# Mutating a minibinder against a bacteriophage protein

The surface this binder covers lies on a bacteriophage protein from Hyphomicrobiales, possibly a single domain of a larger chain. It is built mostly of strands, with adjoining loops, and mixes aromatic, polar and charged side chains. The binder is a 65-residue minibinder with three helices.

Target sequence: MALSTFETYRQGILGLPMSSIWRGHGSAIFLELGQLHPVRRRDGSSGSLTGDYTVMLEWSWRIENRTSILGGSWSDEEGWDTLFKSLMGQTVQDISVFGRLPELSLALSGEKYVVSFMTAEGQPAWSILRRTGSDDQSPSLSVADGKIVADQ

Starting binder: MKENELRFAFNRVLALNGRYNRDDAKENLREAYEEVKDKIPDKELLEEVFQEMMESAEEREKEQQ

All structures and outcomes here are computed predictions, and none has been checked by experiment. Each round mutates the incumbent, the best design so far, and compares the result with it. Mutations always refer to the binder.

## Round 1: S56E

What happens when Ser56, in helix 3, becomes glutamate?

Prediction: S56E should improve binding, and it gives the new incumbent. Serine lies against the target's His25 and hydrogen-bonds to it. Glutamate does the same and adds a hydrogen bond to the backbone of the target's Gly26, so its longer reach probably helps.

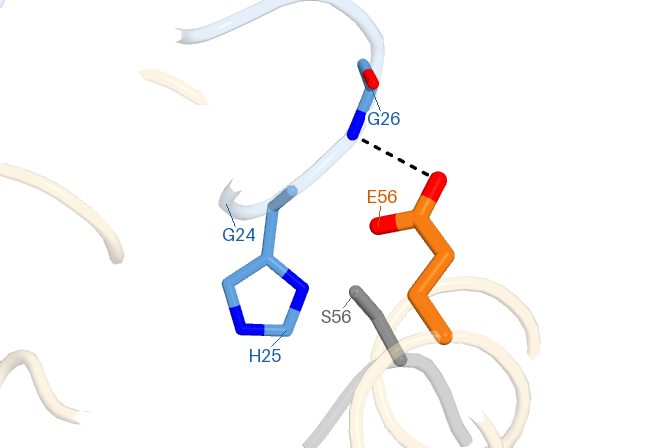
S56E beside the target's Gly24, His25 and Gly26, with the old side chain gray, the new one orange and target residues blue. Throughout, dashed lines are the polar contacts of just the one model drawn; some don't hold up in repeat predictions, and the text doesn't count them.

## Round 2: Y20D

How does aspartate compare with Tyr20, in the loop after helix 1?

Prediction: Binding is expected to improve greatly, and Y20D is carried forward. Tyrosine covers the target's Gly24, His25, Phe30 and Met56. Aspartate instead meets the target's Trp22 and hydrogen-bonds to its Ser48. The binder settles differently, bringing its Phe8 onto the target's Met56 and Trp126. Removing the bulky ring may be what lets helix 1 take over this surface.

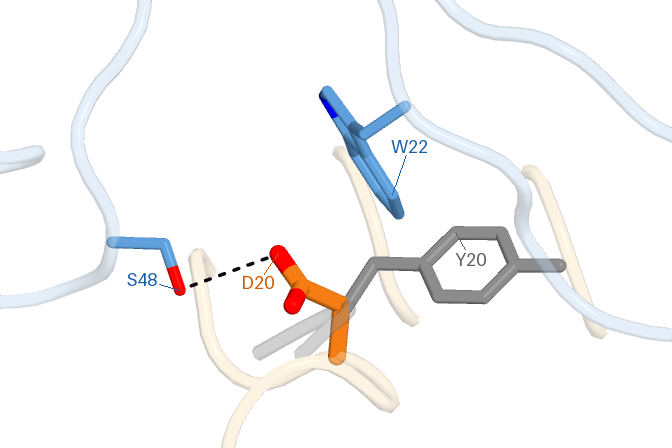
Y20D near the target's Trp22 and Ser48, with the old binder laid onto the new pose.

## Round 3: N11L + G18F + D20Y

What follows from leucine in helix 1 and two aromatic residues in the next loop?

Prediction: The combination is predicted to impair binding severely, so the incumbent stays. No reliable bound arrangement emerges. In the incumbent, Asn11 hydrogen-bonds to the target's Glu58 and His25 backbone, while Gly18 and Asp20 bond to the target's Ser48. Leucine cannot form side-chain hydrogen bonds, and the rings may crowd the loop, but no single mutation can be blamed.

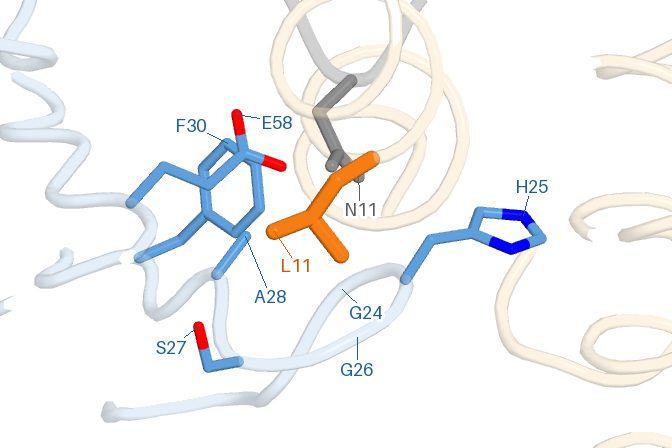
N11L laid onto the earlier design's pose, near the target's His25, Ala28, Phe30 and Glu58.

## Round 4: R12K

Does it matter which positive residue occupies position 12 of helix 1?

Prediction: R12K is predicted to improve binding and joins the incumbent. Both side chains rest on the target's Met56, hydrogen-bond to its Ser140 and form a salt bridge with its Asp151. The slimmer lysine may fit more easily, though these unchanged contacts do not explain the gain.

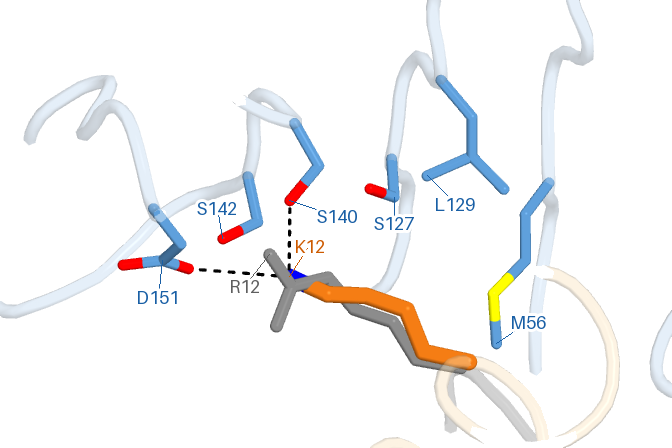
R12K among the target's Met56, Leu129, Ser140 and Asp151.

## Round 5: R7Y + R19P + M53F

What comes of mutating helix 1, the loop and helix 3 together?

Prediction: Modelled binding is essentially unchanged, and the incumbent is retained. Tyr7 keeps arginine's contact with the target's Trp59 and adds its His25. Pro19 lies against the target's Trp22 and Ser48, removing a positive charge from beside its Arg42. Phe53 still touches the target's His25 but lacks the backbone hydrogen bond seen with methionine. Gains and losses may cancel.

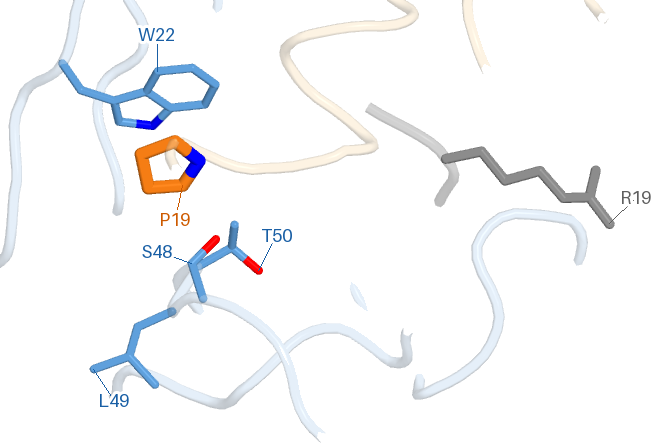
R19P near the target's Trp22 and Ser48, with the old binder laid onto the new pose.

## Round 6: M53F

How does phenylalanine at position 53 of helix 3 fare alone?

Prediction: M53F is expected to impair binding sharply and is set aside. Contact with the target's His25 persists, but the backbone hydrogen bond to it disappears. Round 5 loses that bond too without an overall cost, so the effect of this ring seems to depend on the rest of the binder.

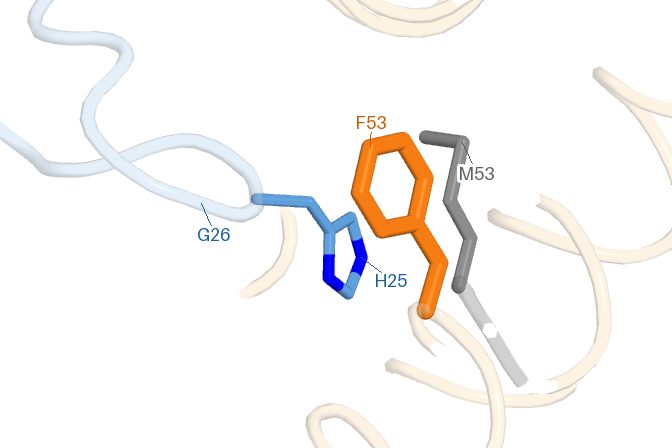
M53F beside the target's His25 and Gly26.

## Round 7: N28D

What if Asn28, in helix 2, takes on a negative charge?

Prediction: The incumbent holds, because N28D is computed to impair binding greatly. Neither residue touches the target consistently here. Elsewhere, the binder's Asp20 and Arg22 both leave the target's Trp22. The cost may therefore be indirect, and local contacts do not account for it.

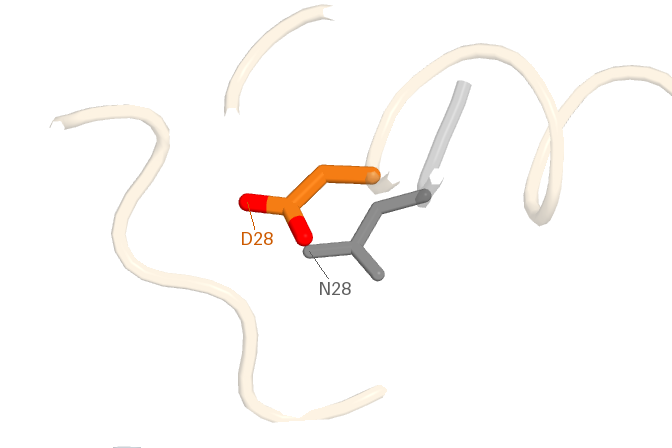
N28D, with no target residue close enough to be drawn.

## Round 8: N17L

How does leucine compare with Asn17, at the end of helix 1?

Prediction: N17L is predicted to impair binding heavily and is dropped. Asparagine only grazes the target's Val39 and Arg41, and leucine grazes just Val39. Farther along the helix, the binder's Lys2 and Asn4 lose the target's Glu121. Asparagine often suits helix ends and may help shape this one, but the contacts leave the cause unclear.

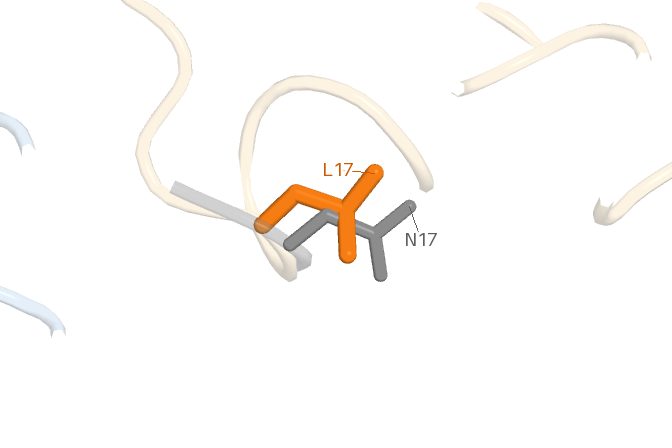
N17L, with no target residue near enough to appear.

## Round 9: N21E + R22Q + M53L

What is the effect of changing the loop, the start of helix 2 and helix 3?

Prediction: Together these are expected to impair binding greatly, leaving the incumbent in place. Glu21 loses asparagine's hydrogen bonds to the backbone of the target's Arg23 and Gly24. Gln22 gives up arginine's contacts with the target's Trp22 and Leu49 backbone. Leu53 touches the target's His25 without the backbone hydrogen bond. Any of these losses could contribute.

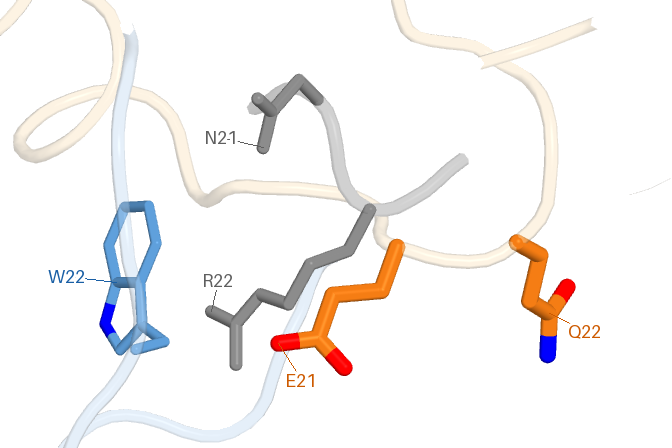
N21E + R22Q near the target's Trp22, with the old binder laid onto the new pose.

## Round 10: R60M

What happens when Arg60, in helix 3, becomes an uncharged methionine?

Prediction: R60M should impair binding, and it is not kept. Arginine hydrogen-bonds to the backbone of the target's Arg23 and Gly24, despite the nearby positive charge of Arg23. Methionine merely leans on the target's His25. The hydrogen bonds appear to be worth more than relief from the repulsion.

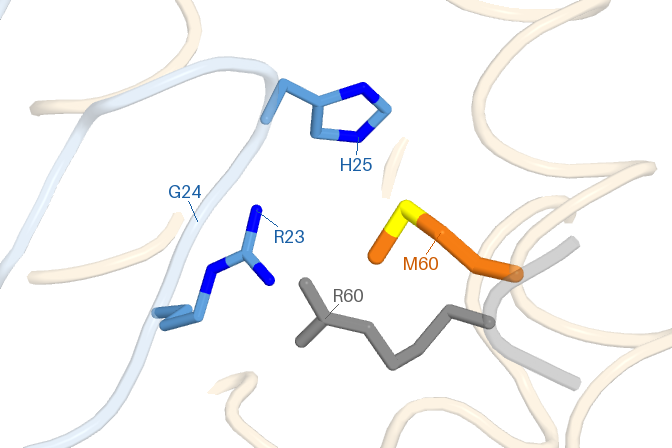
R60M beside the target's Arg23, Gly24 and His25.

## Round 11: F8Q

How does glutamine compare with Phe8, in helix 1?

Prediction: Binding is computed to be severely impaired, so phenylalanine stays. Its ring nestles among the target's Met56, Glu58, Ala125, Trp126 and Ser142, whereas glutamine retains only Glu58. A flexible polar chain probably cannot fill this partly hydrophobic site as a broad ring does.

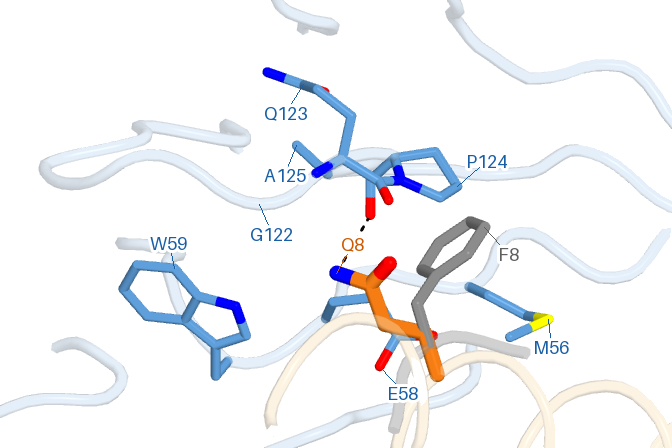
F8Q near the target's Met56, Glu58 and Ala125.

## Round 12: L14K

What if Leu14, in helix 1, becomes lysine?

Prediction: L14K is predicted to impair binding greatly and is rejected. The variant cannot be placed on the target with confidence, although leucine only brushes the target's His25. That slight contact explains little. Leucine may support the binder's fold, or this spot may be too enclosed for a charge.

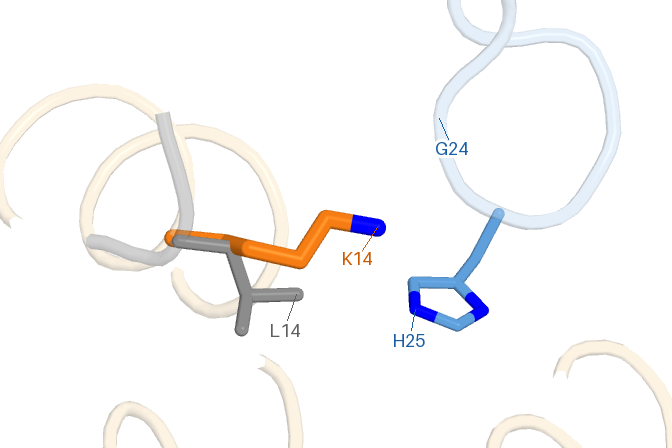
L14K beside the target's Gly24 and His25.

## Round 13: R19P + R22W + M53F

What results from proline in the loop with aromatic residues in helices 2 and 3?

Prediction: This set is predicted to improve binding, and all three mutations enter the incumbent. Pro19 trades arginine's position near the target's Arg41 and Arg42 for contact with its Trp22 and a backbone hydrogen bond to its Ser48. The binder's new Trp22 meets the target's Trp22, though arginine's bond to the target's Leu49 backbone is lost. Phe53 stays against the target's His25.

The binder also repositions, bringing its Leu14 onto the target's Gly24 and Phe30. Less charge repulsion and more nonpolar contact plausibly help. Since M53F alone is predicted to be harmful, the credit belongs to the combination.

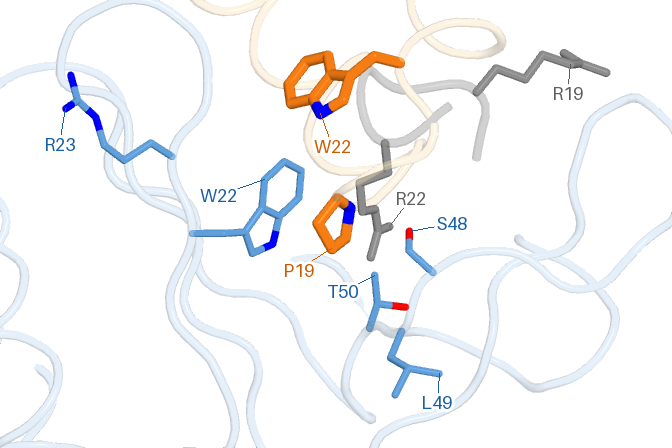
R19P + R22W near the target's Trp22, Ser48 and Leu49, with the old binder laid onto the new pose.

## Round 14: R7Y + N28D + E56D

What does one mutation in each helix do?

Prediction: Binding is expected to stay about level, so the incumbent remains. Tyr7 lies against the target's His25 and Trp59, where arginine has only glancing contacts. Asp28 turns a hydrogen bond with the target's Arg42 into a salt bridge, and Asp56 keeps glutamate's interactions with the target's His25. Unlike in round 7, position 28 now reaches the target, which may be why aspartate is tolerated in this set.

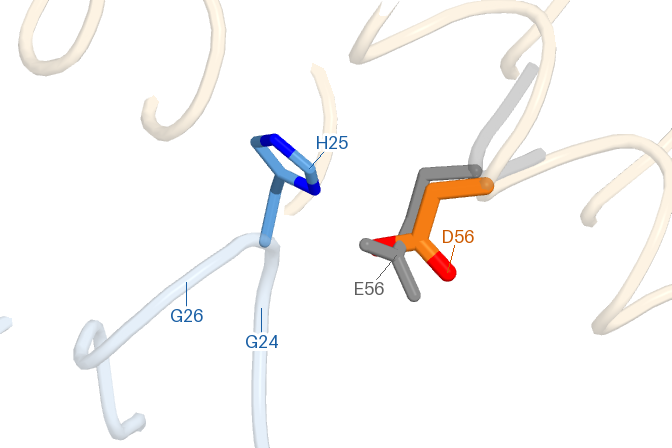
E56D beside the target's Gly24, His25 and Gly26.

## Round 15: R30K

Does lysine differ from arginine at position 30 of helix 2?

Prediction: R30K leaves computed binding much the same and is not adopted. Neither side chain makes lasting contact with the target. A swap that preserves charge away from the interface probably has little to disturb.

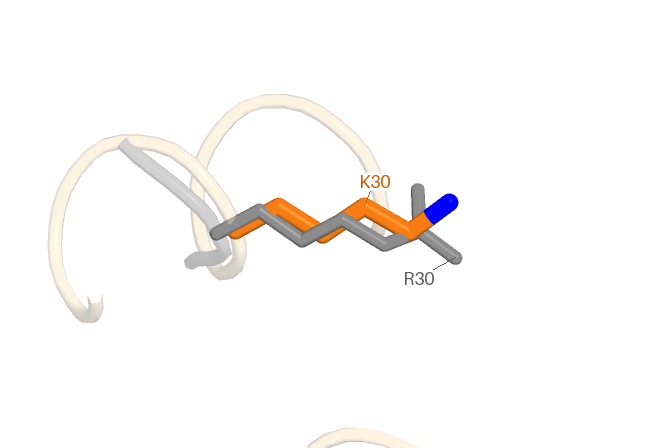
R30K, with no target residue within drawing distance.

## Round 16: E27H + N28Q + R60K

How do two polar swaps in helix 2 fare alongside lysine in helix 3?

Prediction: They are predicted to impair binding, and the incumbent stands. His27 still touches the target's Arg42 but lacks glutamate's negative charge, and Gln28 loses the hydrogen bond to that arginine. Lys60 fails to keep the bonds to the target's Arg23 and Gly24 backbone. The shares cannot be separated, but positive charge alone seems insufficient to hold position 60 there.

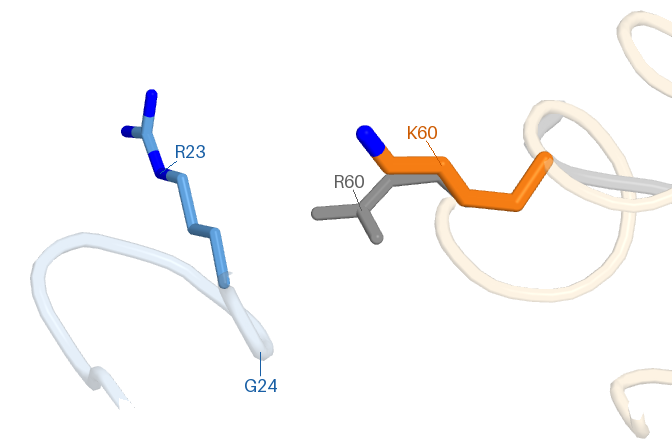
R60K near the target's Arg23 and Gly24.

## Round 17: N11I + K12L + G18I

What follows from branched hydrophobic residues in helix 1 and the loop?

Prediction: The mutations are expected to impair binding drastically and are discarded. No dependable complex is modelled. The new side chains cannot reproduce Asn11's hydrogen bonds to the target's His25 and Glu58, or Lys12's links to its Ser140 and Asp151. Isoleucine also restricts the backbone more than Gly18 does. Each is a possible cause.

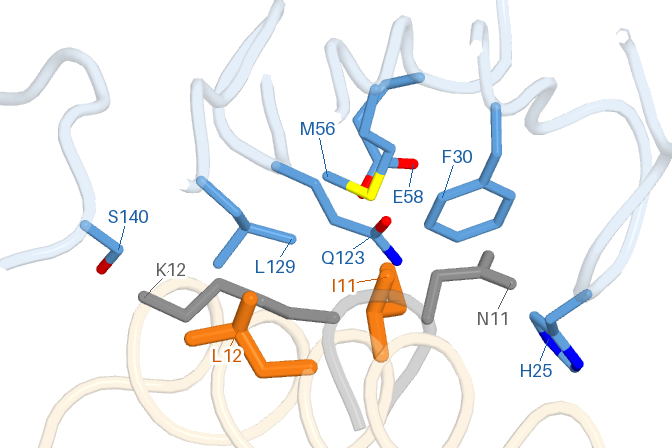
N11I + K12L near the target's His25, Phe30, Glu58 and Ser140.

## Round 18: L14M + N28E + R60W

What happens with methionine in helix 1, glutamate in helix 2 and tryptophan in helix 3?

Prediction: Binding is predicted to be greatly impaired, so the incumbent is unchanged. Met14 keeps the target's Phe30 but loses its Gly24. Glu28 gains a salt bridge with the target's Arg42, while Trp60 rests on the target's Arg23 without arginine's hydrogen bonds. The binder's Asn21 and Trp22 also lose contacts. The new salt bridge apparently cannot offset all this.

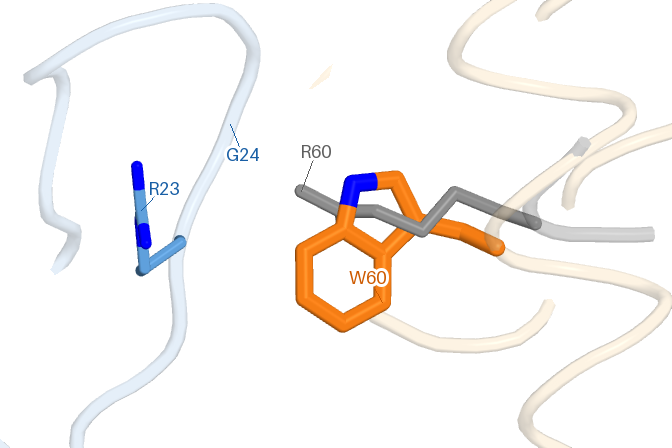
R60W near the target's Arg23 and Gly24.

## Round 19: F8K + P19Y + F53Q

What comes of lysine in helix 1, tyrosine in the loop and glutamine in helix 3?

Prediction: These are computed to impair binding severely and are not carried forward. The variant has no trustworthy placement. It gives up the Phe8 ring beside the target's Met56 and Trp126, the compact Pro19 by the target's Trp22, and Phe53 at the target's His25. Round 11 makes F8K a likely contributor, though it is not isolated here.

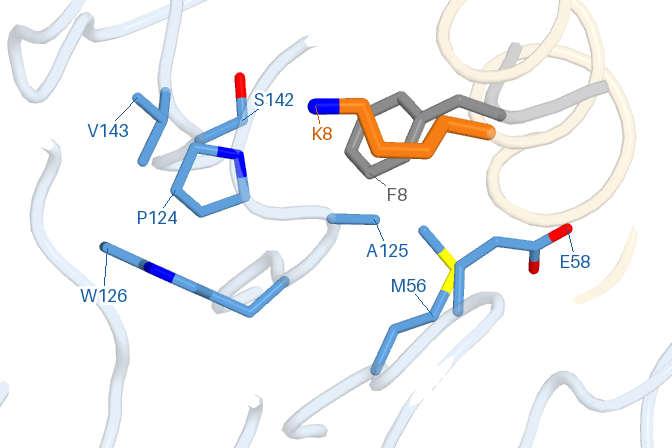
F8K among the target's Met56, Glu58, Trp126 and Ser142.

## The resulting design

The best design is the incumbent from round 13, carrying R12K + R19P + Y20D + R22W + M53F + S56E. Its interface is modelled with confidence, and its predicted binding is greatly improved over the start.

Final binder: MKENELRFAFNKVLALNGPDNWDDAKENLREAYEEVKDKIPDKELLEEVFQEFMEEAEEREKEQQ

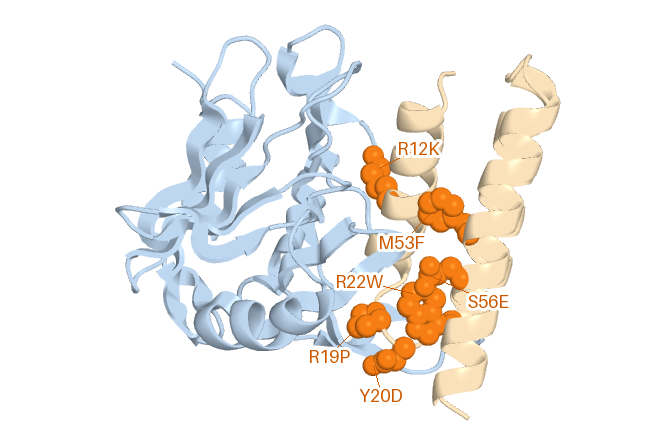
The whole final complex, with the target pale blue, the binder pale orange and side chains that differ from the start as orange spheres.

## What this target wants

Along binder helix 1, the predictions favor an aromatic Phe8 against the target's Met56 and Trp126, and a hydrophobic Leu14 over its Phe30. Between them, the binder's polar Asn11 pairs with the target's Glu58, and its Lys12 with the target's Ser140 and Asp151. Asn17 is preferred to leucine despite making little contact.

In the binder's loop, they favor small aspartate over tyrosine at position 20, with Asn21 hydrogen-bonding to the target's Ser48. The binder's Pro19 and Trp22 meet the target's Trp22, and are favored as a set with Phe53. Helix 2 offers the acidic Asp23, Asp24, Glu27 and Glu31 to the target's Arg41 and Arg42, although adding an acid at position 28 brings no predicted gain in any variant tried. Helix 3 is best served by Glu56 at the target's His25 and Arg60 at the backbone of the target's Arg23 and Gly24.

The predictions argue against polar replacements for the binder's Phe8, lysine at position 14, and hydrophobic swaps that remove the hydrogen bonds of positions 11, 12 or 60. Bulk at position 18 is also suspect, though it appears only in combinations, as do the hydrophobic swaps at 11 and 12. A residue with few contacts can still matter, and a mutation's predicted effect can change with the mutations that accompany it.